# Single swaps in a minibinder against a Sel1 repeat protein

The starting design was a 63-residue minibinder with three helices, and it had no reliable modelled position on its target, a Sel1 repeat family protein from Alphaproteobacteria. Structures and the effects of each swap were all inferred by computation, not measured.

Target sequence: MFFRRKLLRLSVICFGTMGASLVSLAQENADLPDLRRAYDLGEPGAALALGTALLESDEDAQWAQAIALLEQAASQGAPVYLLIADAYRDGLGVPVNLEKAANWYRIGAETGDGLAQFELGRMYLEGLGLTRDMVQAALYLQLASDRLTDPRLKEDAEAALAHAKWGADWKDWQEVKLLLQSWKPKRLSDLLN

Starting binder: MSRPSKRRMMTPLAFGLLDMAENPEEYGLDSLSLEDVAEFLGLSLEEVEEYEREYYSYYGSSR

The two are predicted to dock like this:
């Protein structure tokens, strides 16, 4: 019985409703009916757990439902914003929507994720899902270049940054410099409200 | 028509869970083990360790 097993594990986590529920569900080896019941009851972390299980399945018809649940989980603070952004950019389980993709990349970029910063910077450079903006492109591409450690990805970020610099004037570069000097990662909770 | 490969979608999902394991305090956790990540994803520990190596290739050991 799902409730009895969950009650036996309530002492695992001291903070964070999503994290405590996620660890409990993983440690119980919950199956799809258990995960769906947890979701229907509104248990924290259940959207992440159920969405993950549906994405793992070989059932193609469940991918759209998996993406919707994972998007809900991301809105609740799960660190899956890159997955959701990629899904909207490429039409993976959902129709292409570049505006939504940019919004989800911005969540990751503003919290300091170098891959999200790279993708958002490229979207600003090319005007994909948002108004083309060389200042924002250069800002995020520089942040990405500073944060990424993979040499190939750093080279890609530097190449895109050089392209943004070609399209900008001197006053734009002063603005980018000031933005970089004051830039600080935001807390995920501050962005989701 | 839009059927992504499982690995293409699993990689950013695994990265998210690995970020929780690397930074548990940021998510309100005491800890999240690689074994927990493996069980959650339905993967072996070896498969999770492969994702962990890929994660570090992008982000290094500090963010």
């Amino acid at each position: 019985m799902f409730f009895r097993r969950k009650l036996l594990r309530l002492s695992v986590i001291c903070f964070g409703t999503m994290g405590a529920s996620l660890v409990s569900l993983a440690q119980e080896n919950a199956d799809l009916p258990d995960l769906r019941r947890a979701y229907d009851l509104g248990e924290p972390g259940a959207a992440l757990a159920l969405g993950t299980a549906l994405l793992e399945s070989d059932e193609d018809a469940q991918w759209a439902q998996a993406i919707a649940l994972l998007e809900q989980a991301a809105s609740q603070g799960a660190p899956v914003y890159l997955l959701i952004a990629d899904a909207y950019r490429d039409g993976l389980g959902v129709p292409v929507n570049l505006e939504k993709a940019a919004n989800w990349y911005r969540i990751g970029a503003e919290t300091g994720d170098g891959l999200a910063q790279f993708e958002l910077g490229r979207m600003y450079l090319e005007g994909l899902g948002l108004t083309r903006d060389m200042v924002q492109a250069a800002l995020y591409l520089q942040l990405a270049s500073d944060r990424l450690t993979d040499p190939r990805l750093k080279e890609d970020a530097e190449a895109a940054l050089a392209h943004a610099k070609w399209g900008a004037d001197w006053k734009d570069w002063q603005e980018v410099k000031l933005l970089l000097q004051s830039w600080k990662p935001k807390r995920l909770s501050d962005l989701l409200n | 028509m839009s059927r992504p490969s499982k690995r293409r979608m699993m990689t950013p999902l695994a990265f998210g869970l690995l970020d929780m394991a690397e930074n548990p305090e940021e998510y309100g956790l005491d800890s999240l083990s690689l074994e927990d990540v493996a069980e959650f994803l339905g993967l072996s520990l070896e498969e999770v360790e492969e994702y962990e190596r890929e994660y570090y290739s992008y982000y290094g050991s500090s963010r």

Each round made one swap in the binder and compared the result with the running best, initially the starting design.

## Round 1: L29F

Binder L29, a loop residue with no dependable target contact, became phenylalanine. Computed binding was essentially unchanged. The new ring lay against target G19, but that contact apparently added little, and leucine stayed.

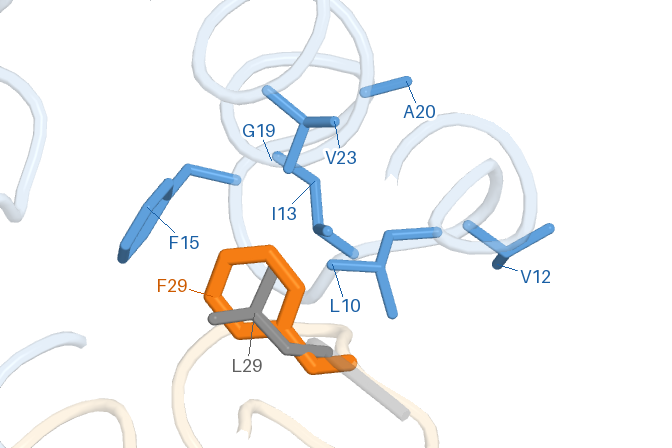
L29F near target F15, G19 and V23, with the old side chain gray, the new one orange and target residues blue. Each close-up shows one of several predicted models, with close polar atoms joined by dashes; the text goes by what most predictions agree on, which may be fewer bonds.

## Round 2: F40D

Aspartate replaced F40 in the binder's second helix, which had no established partner. Computed binding went down, and the swap was dropped. The binder still had no settled position, so contacts offered no explanation, though the charge may have spoiled a useful hydrophobic surface.

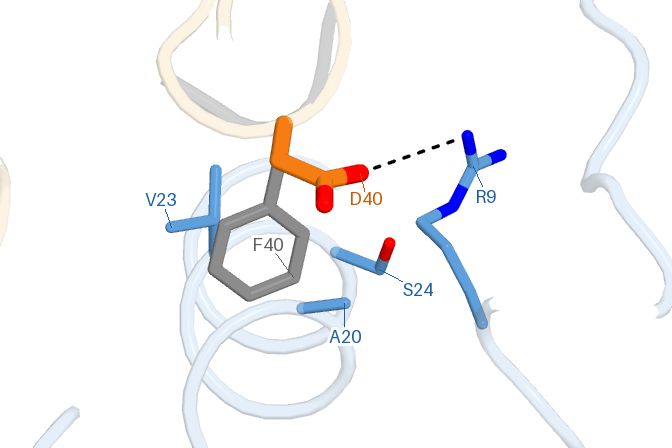
F40D near target R9, V23 and S24, with the old binder overlaid on the new pose.

## Round 3: L13R

L13, in the binder's first helix and likewise without a known partner, became arginine. The variant was expected to be a weaker binder and was set aside. Its placement remained uncertain, so a preference for a nonpolar residue here was only a guess.

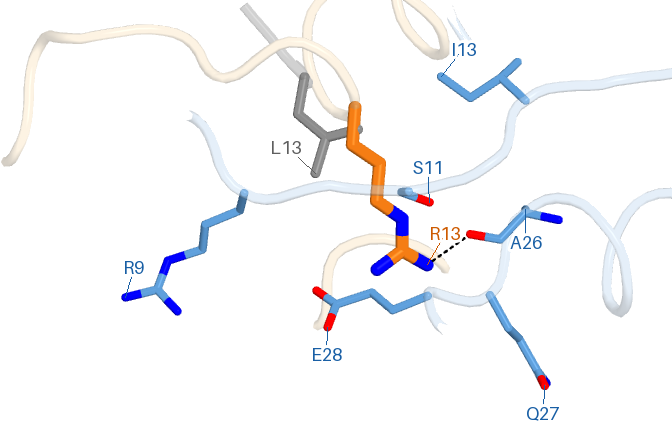
L13R near target R9, Q27 and E28, with the old binder overlaid on the new pose.

## Round 4: Y59F

This swap removed the hydroxyl from Y59 in the binder's third helix, whose contacts were also undefined. Computed binding fell, so tyrosine remained. No trustworthy pose emerged to show why, but the hydroxyl, the only chemical difference, seemed to matter.

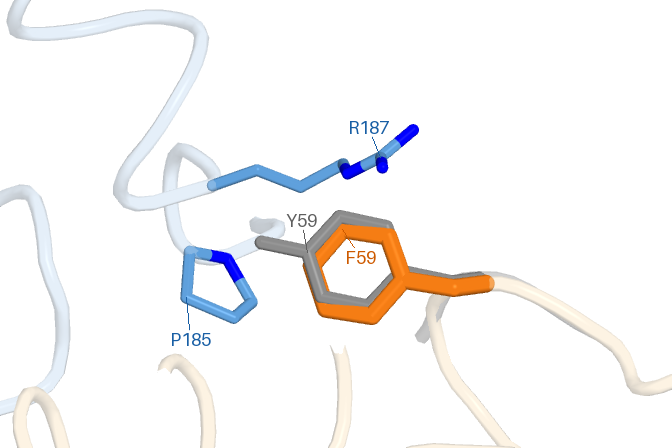
Y59F near target P185 and R187, with the old binder overlaid on the new pose.

## Round 5: D19R

Arginine reversed the charge of D19, a first-helix binder residue with no assignable contacts. Computed binding went up sharply, making this the running best. The binder now had a defined position, with R19 hydrogen-bonded to target Y81 and forming a salt bridge with target D113. An aspartate there would probably have been repelled by D113, so removing the acid may have mattered as much as adding the arginine.

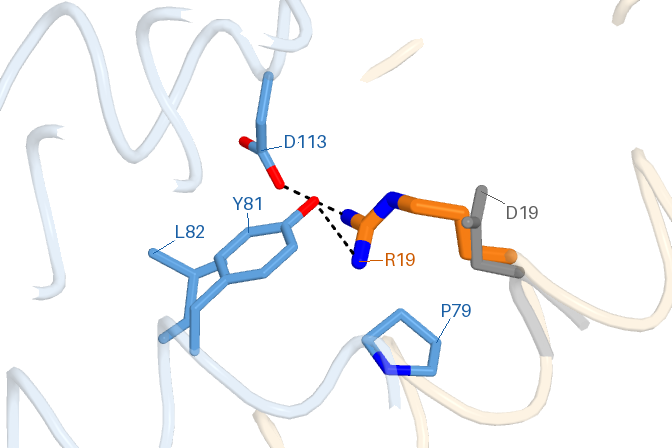
D19R beside target P79, Y81, L82 and D113.

## Round 6: F40W

Binder F40, now resting against target A26, L48 and T52, was enlarged to tryptophan. The result was expected to be a far weaker binder and was discarded. W40 touched target K6, L48 and A49 and made a backbone hydrogen bond to K6. The binder's N-terminus also rearranged, with R3 replacing M1 against target D60 and W63. The larger ring probably could not fit without disturbing the wider interface.

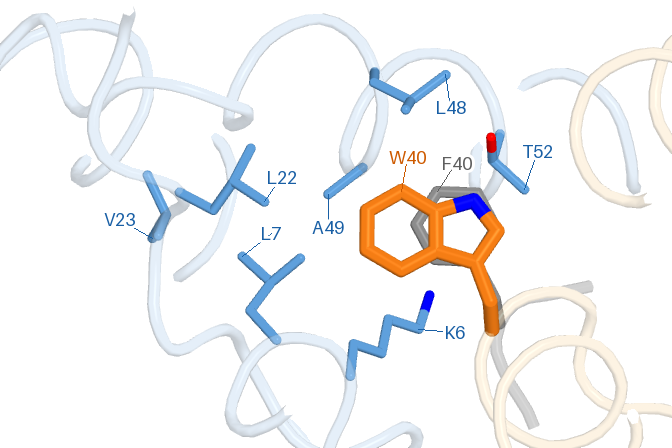
F40W among target K6, L22, L48, A49 and T52.

## Round 7: E39Y

E39, in the binder's second helix, leaned on target F3 and was changed to tyrosine. Computed binding held about level, and the swap was not kept. Y39 met target A26 and N29 and hydrogen-bonded to the backbone of A30. The pose shifted, bringing binder M20 onto target L48 while binder F40 left it and M1 lost its hold. The gains and losses apparently cancelled.

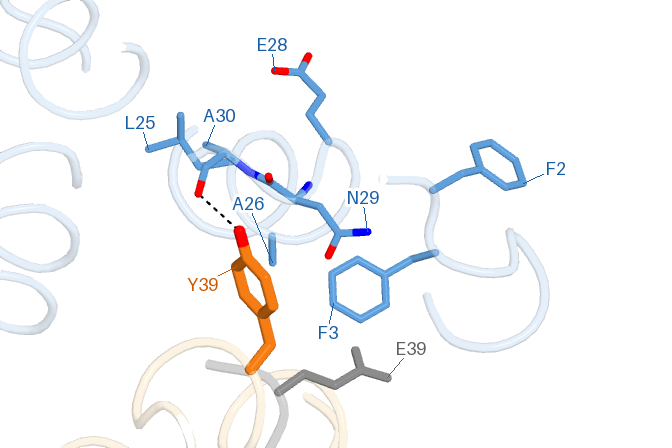
E39Y near target F3, A26, N29 and A30.

## Round 8: P12Y

Tyrosine replaced P12, which sat in the binder's first helix against target L82 and L83. Computed binding rose, and this design became the running best. Y12 kept both leucines and reached target D86. Binder R8 gained a salt bridge to D86 and binder K6 a hydrogen bond to the backbone of target S57, while some packing by R8 and M9 was lost. The ring may have covered the leucines better, and removing proline may have steadied the helix.

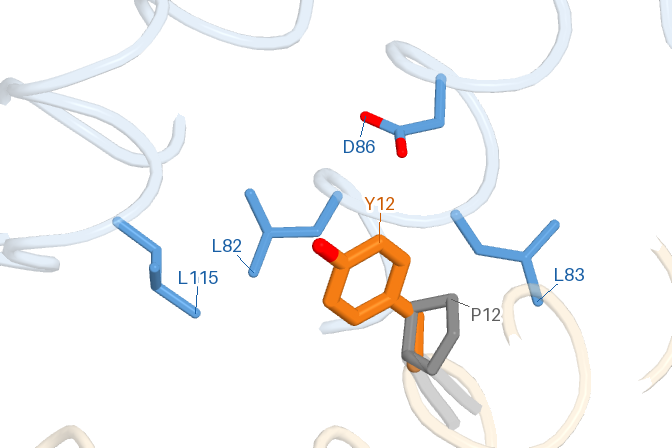
P12Y beside target L82, L83, D86 and L115.

## Round 9: E39T

Binder E39, which had no persistent contact in the current design, became threonine. This made little difference to computed binding, so glutamate stayed. T39 only grazed target K6 and A26, and binder R19 lost its packing against target Y81. Position 39 appeared to be a tolerant edge site.

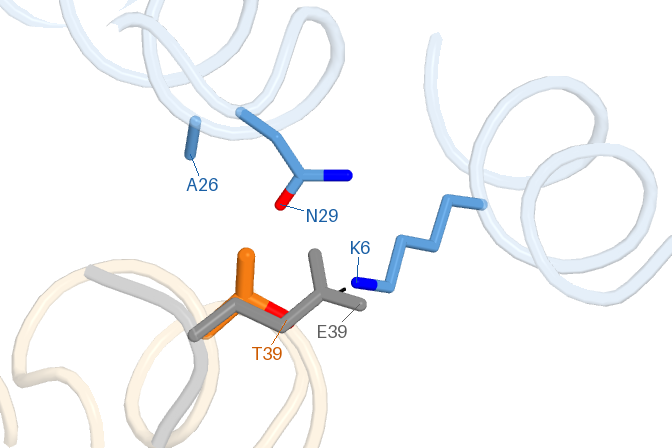
E39T near target K6, A26 and N29.

## Round 10: Y59A

Binder Y59 hydrogen-bonded to target D113 and lay against D113 and L115. It was trimmed to alanine. Computed binding dropped steeply, and the swap was rejected. A59 scarcely reached target D113 and G114. Binder Y58 also lost its backbone hydrogen bonds with target T149, and binder R19 its bond to the backbone of target P79. The tyrosine thus seemed to anchor the surrounding interface.

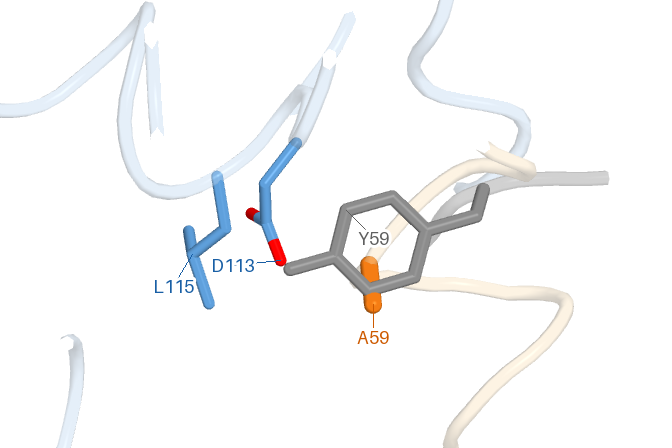
Y59A near target D113 and L115, with the old binder overlaid on the new pose.

## Round 11: L32Y

L32, a binder loop residue with no lasting target contact, became tyrosine. The variant was expected to bind about as well as the running best and was not adopted. Y32 touched target L7, and binder L13 picked up target L55. The loop apparently had room for a ring but little to gain from one.

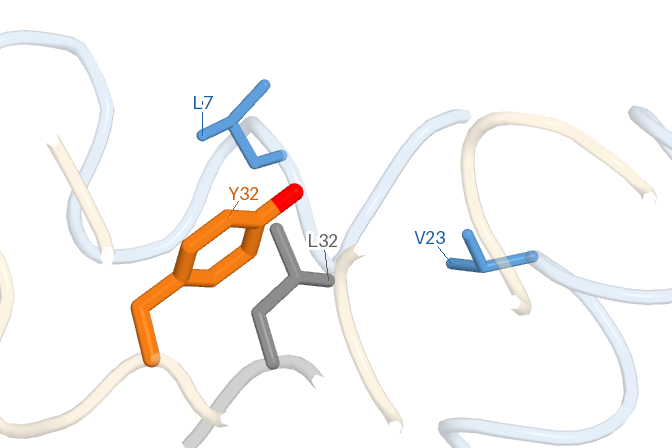
L32Y near target L7 and V23.

## Round 12: F40I

Isoleucine replaced binder F40, which was lying against target L48, A49 and T52. The design was expected to be a stronger binder and took over as the running best. I40 left those residues for target L22. In the preceding binder loop, E26 and Y27 gained backbone hydrogen bonds with target F15 and A20, and Y27 settled against target M18. A compact hydrophobic side chain probably let these segments come together, consistent with the losses from bulky tryptophan and charged aspartate.

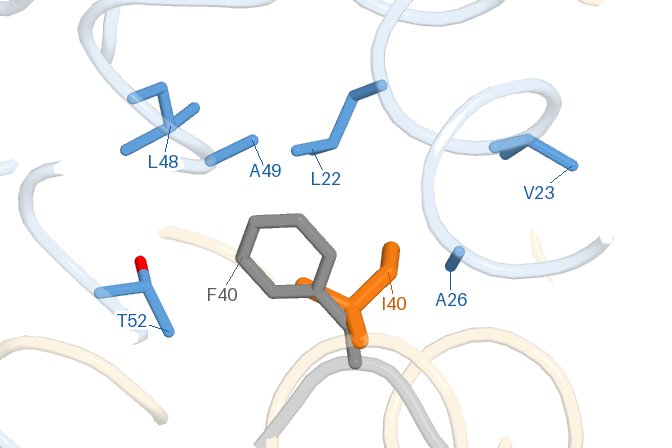
F40I among target L22, V23, A26, L48, A49 and T52.

## Round 13: Y59R

Binder Y59, still hydrogen-bonded to target D113 and touching L115, became arginine. Computed binding went down a long way, so tyrosine was retained. The binder no longer had a reliable placement. Although arginine could in principle pair with D113, it was no substitute. With phenylalanine and alanine also unfavorable, the site seemed to need both the ring and its hydroxyl.

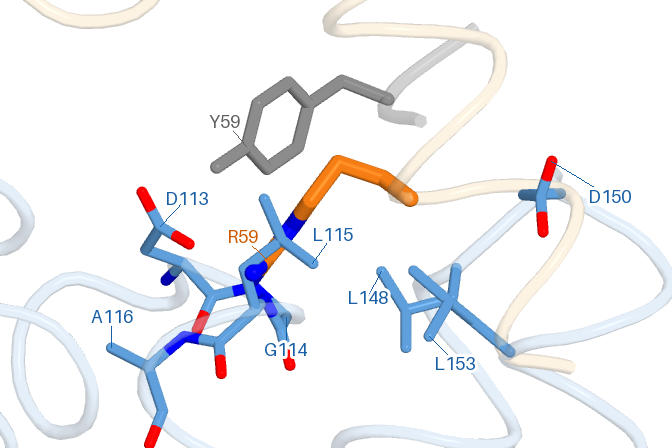
Y59R near target D113, L115 and D150, with the variant overlaid on the earlier design's pose.

## Round 14: Y58N

Y58, in the binder's third helix, lay against target L115, D150 and L153 and made backbone hydrogen bonds with T149. Asparagine took its place. Computed binding hardly moved, and the running best stood. N58 kept the T149 bonds and the L153 contact, while binder S57 gained a hydrogen bond to target D150. This position probably contributed mainly through its backbone, though the new bond may have offset lost packing.

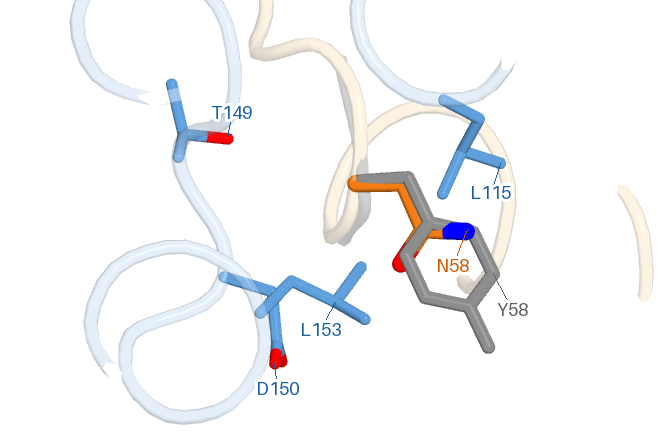
Y58N beside target L115, T149, D150 and L153.

## Round 15: L32P

Binder L32, now just brushing target V23, was changed to proline. This variant was expected to be a much weaker binder and was not carried forward. P32 brushed V23 too, but other contacts changed. Binder D30 and D36 met target A20 and V23, while binder E26 lost its backbone bond with target F15, and binder R19 lost contacts with target P79 and Y81. Since tyrosine had been tolerated, proline's rigid backbone probably distorted the loop.

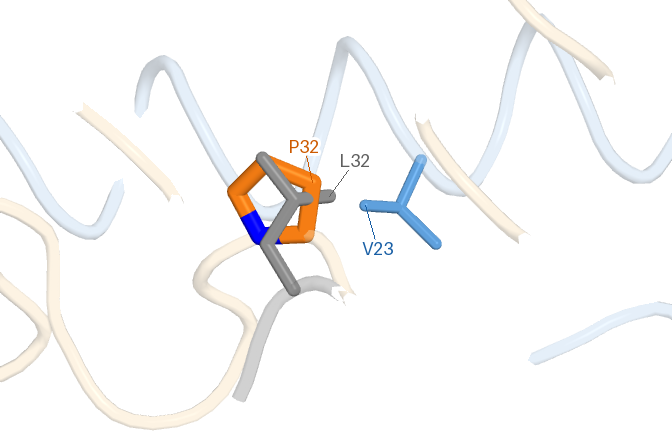
L32P near target V23.

## Round 16: M10K

Lysine replaced M10, which sat in the binder's first helix against target L55 and E56. No clear change in computed binding followed, and methionine stayed. K10 formed a salt bridge with E56 but gave up L55, as did binder M9, which gained target D86. The charge pair seemed to repay roughly what the lost hydrophobic contact cost.

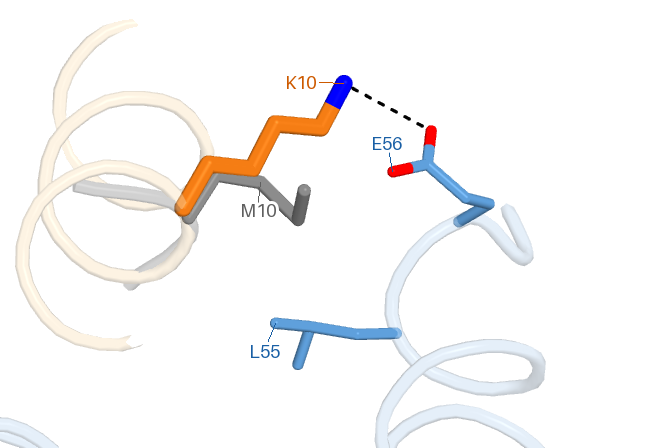
M10K beside target L55 and E56.

## Round 17: R19M

Binder R19 touched and hydrogen-bonded to target P79 and Y81, and formed a salt bridge with D113. It was swapped for methionine. Computed binding stayed much the same, and arginine remained. M19 kept only the packing against P79. The polar bonds therefore looked dispensable at this stage, suggesting that D19R had helped largely by replacing an acid with a longer side chain.

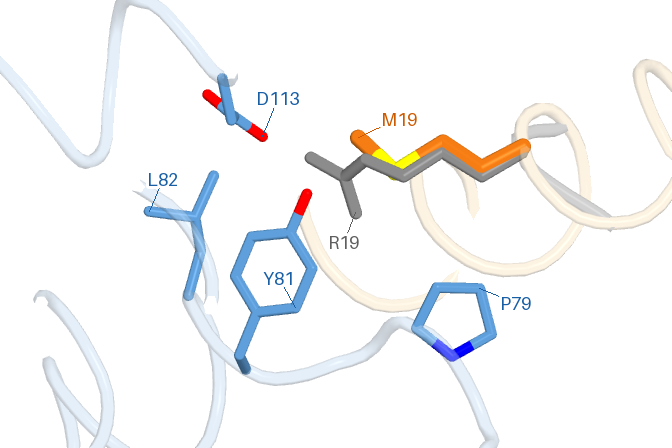
R19M beside target P79, Y81, L82 and D113.

## Round 18: L41M

L41, in the binder's second helix, lightly touched target T52 and E56 and became methionine. The variant was expected to be neither a stronger nor a weaker binder, so leucine was kept. M41 made the same faint contacts, as might be expected of a conservative swap at the rim.

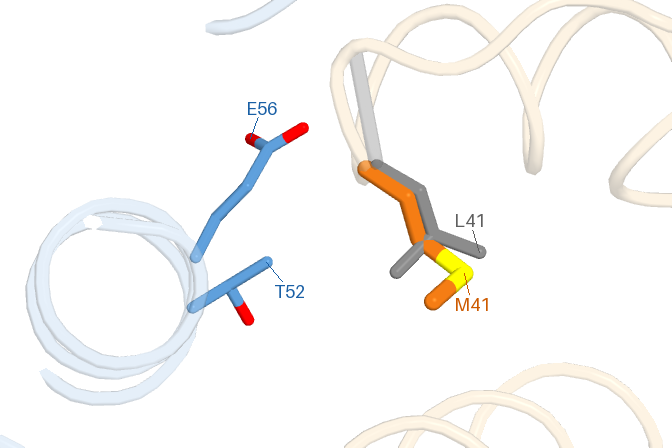
L41M near target T52 and E56.

## The resulting design

The overall best came from round 12 and carried D19R, P12Y and F40I. It was expected to be a far stronger binder than the start, and its interface was modelled with confidence.

Final binder: MSRPSKRRMMTYLAFGLLRMAENPEEYGLDSLSLEDVAEILGLSLEEVEEYEREYYSYYGSSR

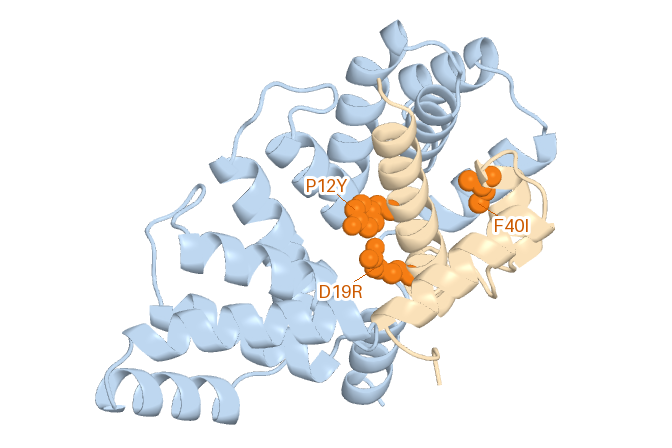
The whole final complex, with the target pale blue, the binder pale orange and side chains that differ from the start as orange spheres.

## What this target wants from a binder

The predictions favored a largely hydrophobic first helix, with binder M9, M10, Y12 and L13 covering a target surface that included L55, W63, L82 and L83. Tyrosine was preferred to proline at position 12. Binder K6 and R8 paired with target D58, D86 and D90, though neither was tested by a swap. Position 19, near target P79 and D113, favored a long, non-acidic side chain, with arginine and methionine about equal.

The strictest modelled preference was for tyrosine at binder position 59, hydrogen-bonded to target D113 and resting against L115. Its neighbor at 58 tolerated a smaller side chain that preserved the backbone bonds to target T149. Position 40 favored a compact hydrophobic residue against target L22, which came with backbone pairing between binder loop residues 26 to 28 and target residues from C14 to A20.

The swaps tried at binder positions 10, 29, 39 and 41 offered little computed gain. The predictions argued against aspartate at 19, aspartate or tryptophan at 40, proline at 32, any of the tested replacements for Y59 and, with no pose to explain it, arginine at 13.